The binder covers a mostly helical surface of a PadR N-terminal domain-containing transcription regulator. Acidic and hydrophobic side chains from separate stretches of the target meet here, beside an arginine and a loop rich in alanine and basic residues. The binder is a nanobody, and every structure and binding effect described here is computed, with none measured.

Target sequence: MIPLARLTPATVDVLRVLLDDGASVWGMLVIKRTGRPAGSVYPILERLEGAGWVASSWEPDTDRSGPRRRLYELTGDGAQAARSAVERFDAAALAKAPKTAKRPTAAAVRLSGAEARA

Starting nanobody: QVQLVESGGGVVQPGRSLRLSCAASGFTSSWSISGWYRQAPGKQRELVASIHDDSGNTNYADSVKGRFTISRDNSKNTMYLQMNSLKPEDTAVYYCAKHVVPRPGLAELYWGQGTQVTVSS

The predicted pose of the binder on its target:
């Protein structure tokens, strides 16, 4: 299994979905849950598979028409690496917390601009 | 409603100990990391210690390694900072903070009001 050279926010979002589900997931579900476009999600999944973090398979044959769904899941080593990577990413975010206010407001909940939409 | 409430600050002599507590409420069990920041007069806020809420992995600033210990009691949603061998340079307002990701792409950072720690002879 190969470490990734760089960990982007988009990659972390994909890793969280794979870790949360714990089982094989359809690529469209990853797109839906991350809110990121297919043009971002599928290259990330391909890089993760090429690095040995993810394995993919096709859904079993059915009498359903249409293309078979490609399913993705973390490998055993990939799950360990993904959890560690997500934890490091979140620790870095905490270390870089914005310091724009002189003091937090009383009983303050302070959200970043992106987080304020939540 | 999410809340973070610090307690345990005070005035102590050098070499003494204090334990800070941070009670968290309204947070779900999602991706999260908790930490303690401090801000001394005229200085920028610095991260003192952090703990991953799931794995329990910790990290410390070099200035407090071996003296401070961060811990969690997940059953009480409470984080602690045990501060031993306190020095005057540890004087600061201490803030607890929590970084959560309730769903992918939505990171939220929360802060408490802070609790004053004063170490003076």
């Amino acid at each position: 299994m190969i470490p990734l050279a760089r960990l982007t926010p988009a990659t972390v979002d994909v890793l969280r979905v794979l870790l949360d589900d714990g089982a094989s997931v359809w690529g469209m579900l990853v797109i839906k849950r991350t809110g990121r476009p297919a043009g971002s999600v599928y290259p990330i999944l391909e890089r993760l598979e090429g690095a040995g973090w993810v394995a993919s398979s096709w859904e079993p044959d059915t009498d359903r028409s249409g293309p078979r769904r490609r399913l993705y899941e973390l490998t055993g080593d990939g799950a360990q690496a993904a959890r560690s990577a997500v934890e490091r990413f979140d620790a870095a975010a905490l270390a870089k917390a914005p310091k724009t206010a002189k003091r937090p407001t009383a009983a303050a909940v302070r959200l970043s601009g992106a987080e304020a939409r939540a | 409603q999410v809340q973070l409430v610090e307690s345990g600050g005070g005035v102590v002599q050098p070499g003494r100990s204090l334990r800070l507590s941070c009670a968290a409420s309204g947070f779900t069990s999602s991706w999260s990391i908790s930490g303690w920041y401090r801000q001394a007069p005229g200085k920028q806020r610095e991260l003192v210690a952090s703990i991953h809420d799931d794995s329990g992995n910790t990290n410390y600033a070099d200035s407090v390694k071996g003296r401070f210990t961060i811990s969690r009691d997940n059953s009480k949603n409470t984080m602690y900072l045990q501060m031993n061998s306190l020095k005057p340079e540890d004087t600061a307002v201490y803030y607890c903070a929590k970084h959560v990701v309730p769903r992918p792409g939505l990171a939220e950072l929360y802060w408490g009001q802070g609790t004053q720690v004063t170490v003076s002879s």

Numbering runs sequentially along each chain, without an antibody scheme. Each trial modifies the template, the best design so far.

## Trial 1: L109E

Binder L109, in CDR3, rests against A97 in the target's loop. L109E is predicted to be deleterious and is dropped. The variant has no reliable pose, but a plausible cost is placing a negative charge at a nonpolar contact.

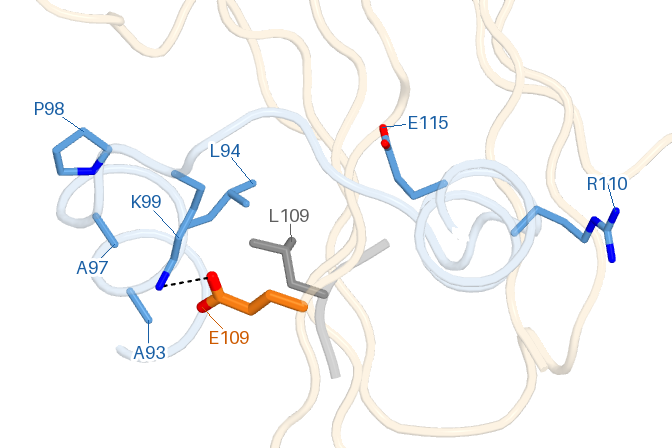
L109E near target L94, A97 and K99, with the old side chain gray, the new one orange and target residues blue. These views use one predicted model apiece and draw its polar contacts as dashes; the text counts only contacts that most of the models share.

## Trial 2: A107G

A107G removes a methyl group from a CDR3 residue with no persistent target contact. The substitution is predicted to be neutral, so the template stands. Glycine also makes no lasting contact, suggesting that the methyl contributes little. Elsewhere, binder H52 gains a hydrogen bond to the backbone of target E87.

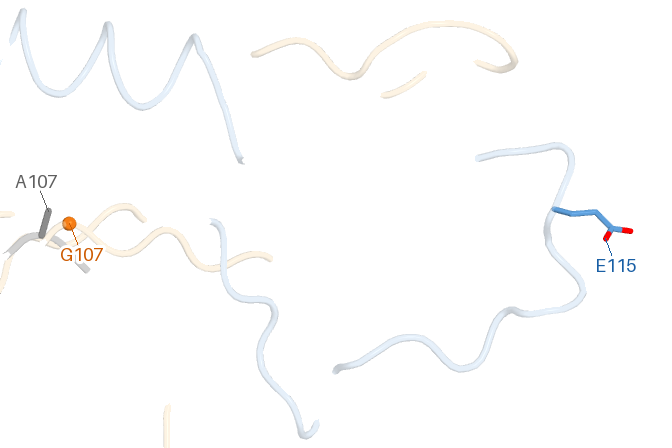
A107G, shown with target E115.

## Trial 3: S30R

Binder S30, in CDR1, has no regular partner on the target. With S30R, the design is expected to be a stronger binder and becomes the template. Arginine forms a salt bridge with target D20, probably helping because its long, positive side chain reaches a carboxylate that serine does not.

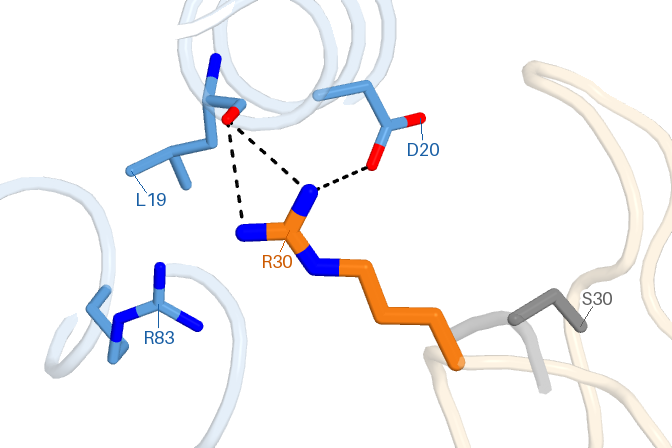
S30R beside target L19, D20 and R83.

## Trial 4: R30L

R30L replaces the arginine paired with target D20 by a hydrophobic residue. The result is inferior by the score, and R30 stays. No dependable pose emerges. Leucine cannot form a salt bridge, which suggests that this position rewards charge and reach over bulk alone.

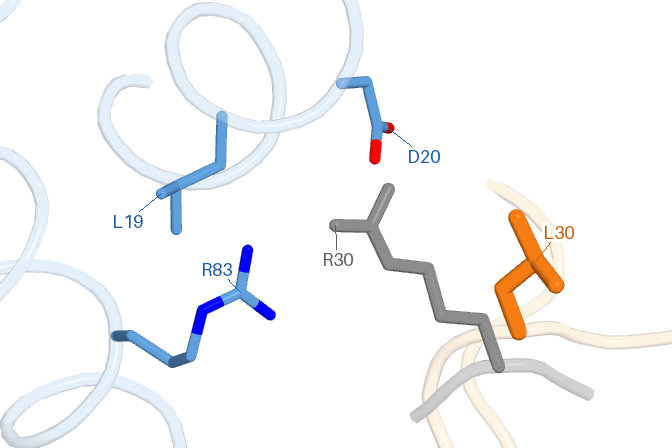
R30L beside target L19, D20 and R83.

## Trial 5: G105D

In CDR3, binder G105 hydrogen-bonds through its backbone to target D13. The G105D variant is expected to be a weaker binder and is set aside. Its placement is uncertain. Aspartate may repel D13 or restrict a backbone shape that glycine adopts easily.

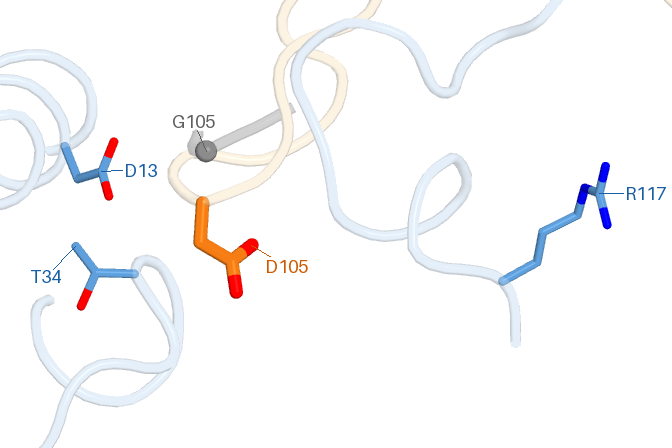
G105D with target D13, T34 and R117.

## Trial 6: G105V

G105V puts an uncharged, branched side chain at the same backbone contact with target D13. It is predicted to be strongly deleterious, and glycine remains. The complex cannot be modelled confidently. Since valine has no charge, crowding or backbone strain is the likelier cause.

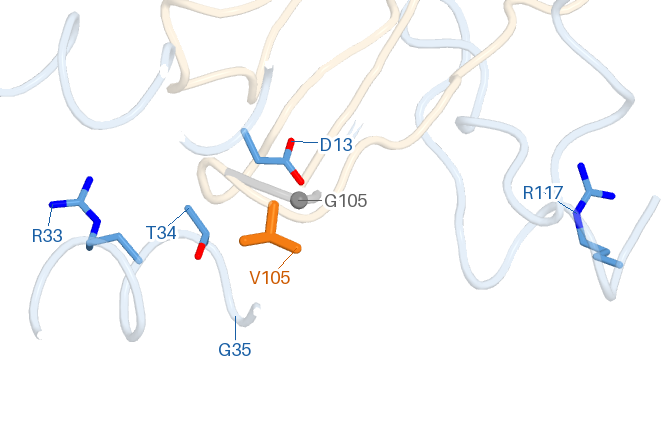
G105V with target D13, R33 and T34.

## Trial 7: Y110D

Binder Y110, in CDR3, lies against the target's P104. Y110D is inferior by the score and is not kept. The variant lacks a convincing pose. A small, charged side chain presumably cannot replace the packing of an aromatic ring against proline.

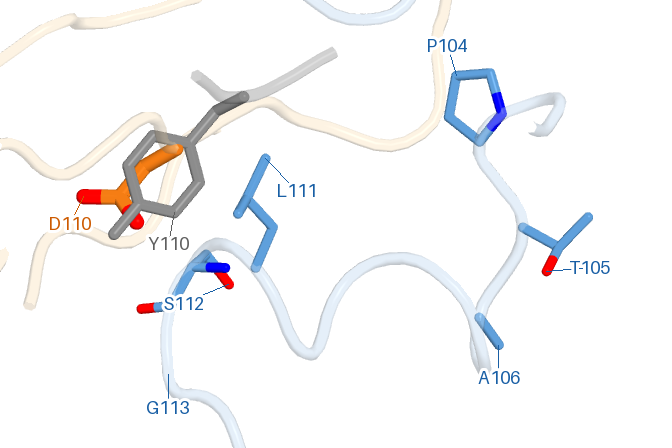
Y110D near target P104, T105 and A106.

## Trial 8: G105I

G105I places isoleucine where the binder's glycine backbone bonds to target D13. This design is expected to be a much weaker binder, leaving the template unchanged. Again there is no trustworthy pose. Isoleucine and valine both branch at the beta carbon, which limits backbone freedom and may explain why they fare worse than aspartate.

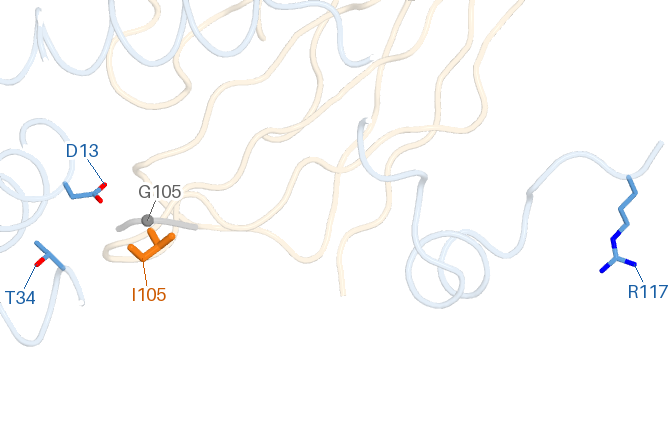
G105I with target D13, T34 and R117.

## Trial 9: A107R

A107R introduces a long, positive side chain where the binder's alanine has no consistent contact. The substitution is predicted to be deleterious and is discarded. Arginine packs against target F89 and forms a salt bridge with D90, but lies close to the target's positive R16. Binder P104 also gains contact with target R33. Repulsion, or the cost of accommodating arginine in this loop, may outweigh these gains.

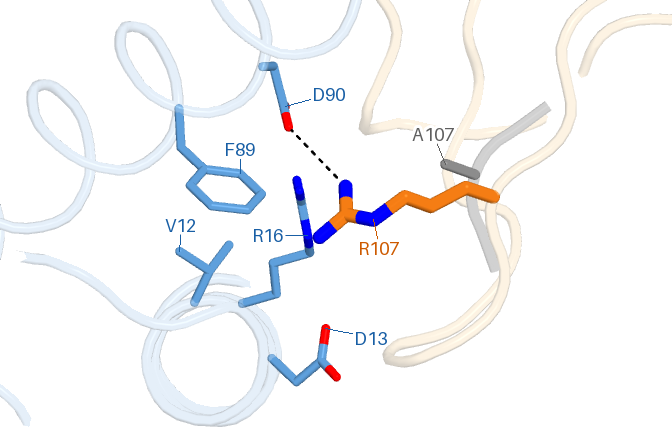
A107R among target R16, F89 and D90.

## Trial 10: P104R

The binder's P104, in CDR3, sits against target D13. P104R is far inferior by the score, so proline stays. The variant cannot be placed with confidence. Although arginine could in principle pair with D13, proline's compact, rigid ring probably matters more, perhaps by positioning the neighboring G105.

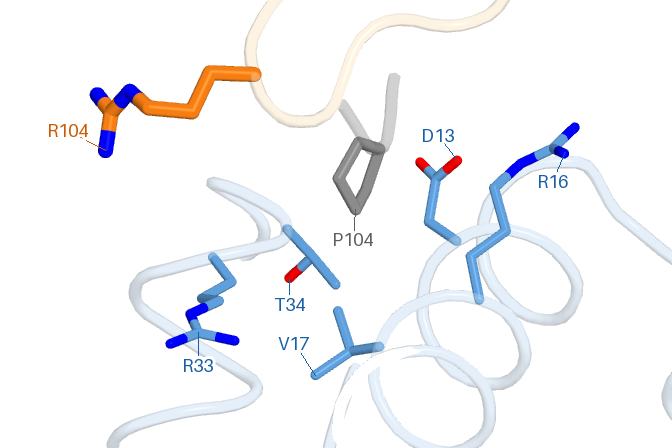
The P104R variant laid onto the earlier design's pose, with target D13, R16, R33 and T34.

## Trial 11: H52N

Binder H52, in CDR2, packs against target E87. H52N is predicted to be beneficial and joins R30 in the template. Asparagine keeps the contact, and binder N57 now packs against E87 too. The smaller polar side chain may let CDR2 settle more closely around the glutamate.

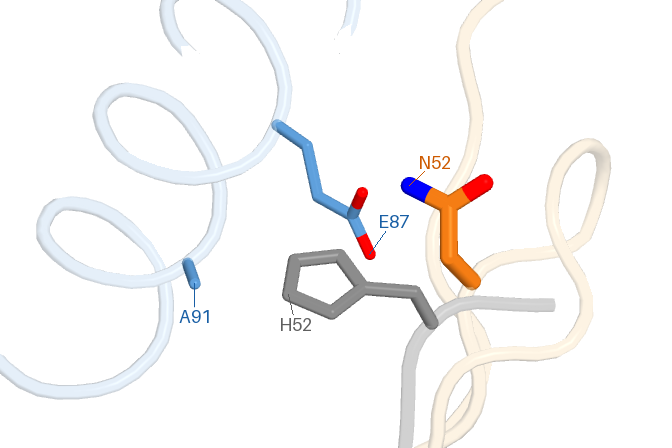
H52N beside target E87 and A91.

## Trial 12: L109K

L109K exchanges the binder leucine touching target A97 for lysine. The change is predicted to be neutral and is not carried forward. The pose shifts, and lysine hydrogen-bonds to the backbones of target A93 and K96, packs against L94, P98 and A101, and makes a backbone-to-backbone hydrogen bond with K102. Binder R30 gains a hydrogen bond to the backbone of target L19.

These contacts do not explain the lack of improvement. Lysine may be better tolerated than glutamate because its longer hydrocarbon stem can stand in for leucine.

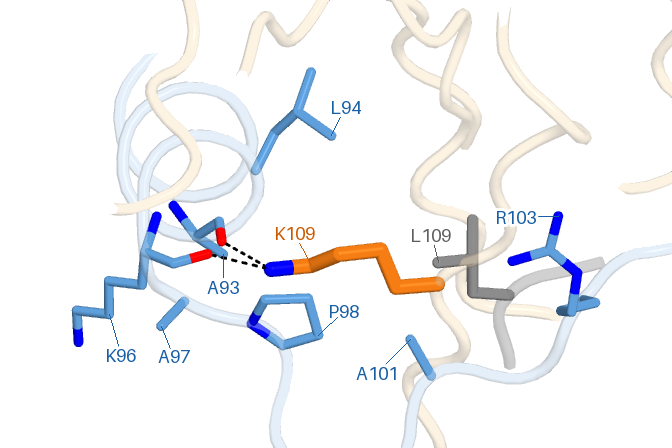
L109K among target A93, L94, K96, A97, P98 and A101.

## Trial 13: Y110F

In the current template, binder Y110 only grazes the target's A107 and A108. Y110F, which removes its hydroxyl, is predicted to be neutral, and tyrosine is retained. Phenylalanine packs against both alanines. Together with Y110D, this suggests that the ring is useful and the hydroxyl dispensable.

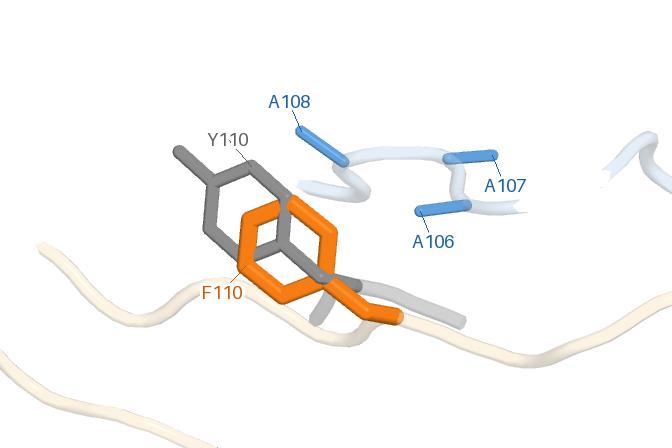
Y110F beside target A106, A107 and A108.

## Trial 14: W31D

Binder W31, in CDR1, lies against target R16, L19, D20 and V86 and hydrogen-bonds to D20. With W31D, the design is expected to be a far weaker binder and is dropped. No reliable pose is found. Aspartate lacks both the broad ring and its hydrogen-bond donor, and probably repels D20 as well.

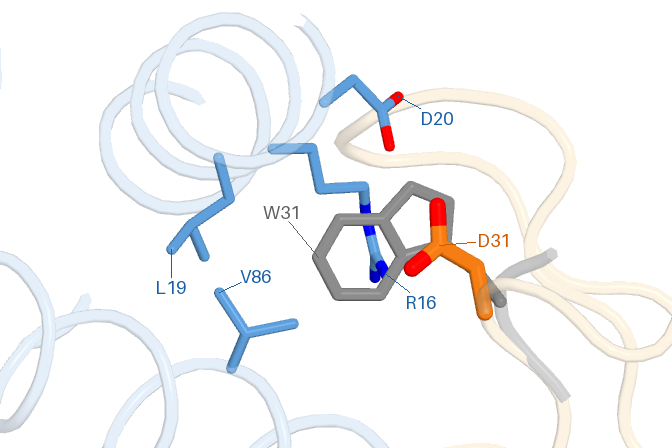
The W31D variant laid onto the earlier design's pose, with target R16, L19, D20 and V86.

## Trial 15: H99R

Binder H99, in CDR3, contacts target D90 and A93. H99R is superior by the score and enters the template. Arginine forms a salt bridge with D90 and packs against A93 and L94, although it also approaches the target's positive R16. Pairing and packing probably outweigh that repulsion. A107R meets the same charged residues with the opposite outcome, so the arginine's point of attachment appears to matter.

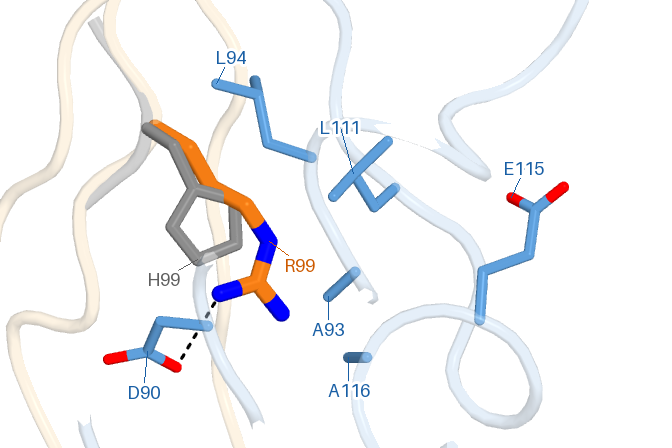
H99R beside target D90, A93 and L94.

## Trial 16: W31N

W31N puts a small, uncharged amide in place of the binder tryptophan that spans target R16, L19, D20 and V86. It is predicted to be deleterious, and tryptophan stays. The pose shifts, leaving asparagine in only faint contact with D20, while binder W111 now meets target R103. Lost ring packing probably hurts both W31 variants, with negative charge a possible extra cost for aspartate.

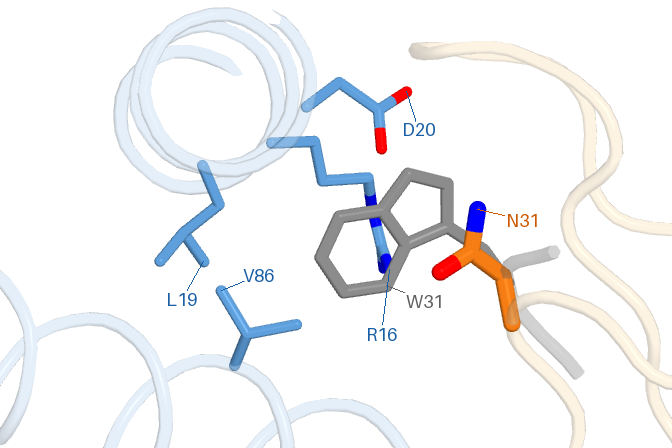
W31N with target R16, L19, D20 and V86.

## The final design

The best design carries S30R, H52N and H99R. It is expected to be a much stronger binder than the starting nanobody, and its interface is modelled with moderate confidence.

Final sequence: QVQLVESGGGVVQPGRSLRLSCAASGFTSRWSISGWYRQAPGKQRELVASINDDSGNTNYADSVKGRFTISRDNSKNTMYLQMNSLKPEDTAVYYCAKRVVPRPGLAELYWGQGTQVTVSS

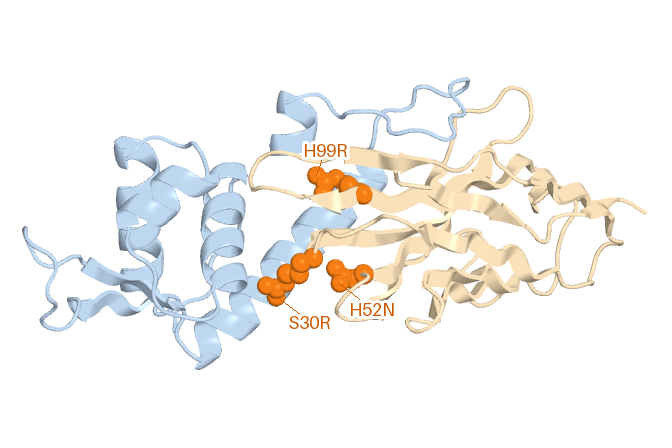
The whole final complex, with the target pale blue, the binder pale orange and the S30R, H52N and H99R side chains as orange spheres.

## What this target wants

The predictions favor well-placed partners for the target's acidic residues: arginine at binder position 30 for D20, arginine at 99 for D90, and a compact asparagine at 52, alongside binder S55 and N57, for E87. They also favor keeping the binder's W31 for its broad packing and hydrogen bond, and its P104 and G105 for the loop shape that appears to suit target D13.

Binder I33, Y37 and L47 cover target L94 in the model, though no trial tests them. Binder position 109 accepts leucine or lysine, and 110 accepts tyrosine or phenylalanine.

On the binder, the predictions disfavor acidic side chains at 31, 105, 109 and 110, leucine at 30, and small polar replacements for W31. Beta-branched residues at 105 and arginine at 104 are especially costly. Arginine at 107 is also disfavored despite its salt bridge, so added charge or extra contacts alone do not ensure stronger predicted binding.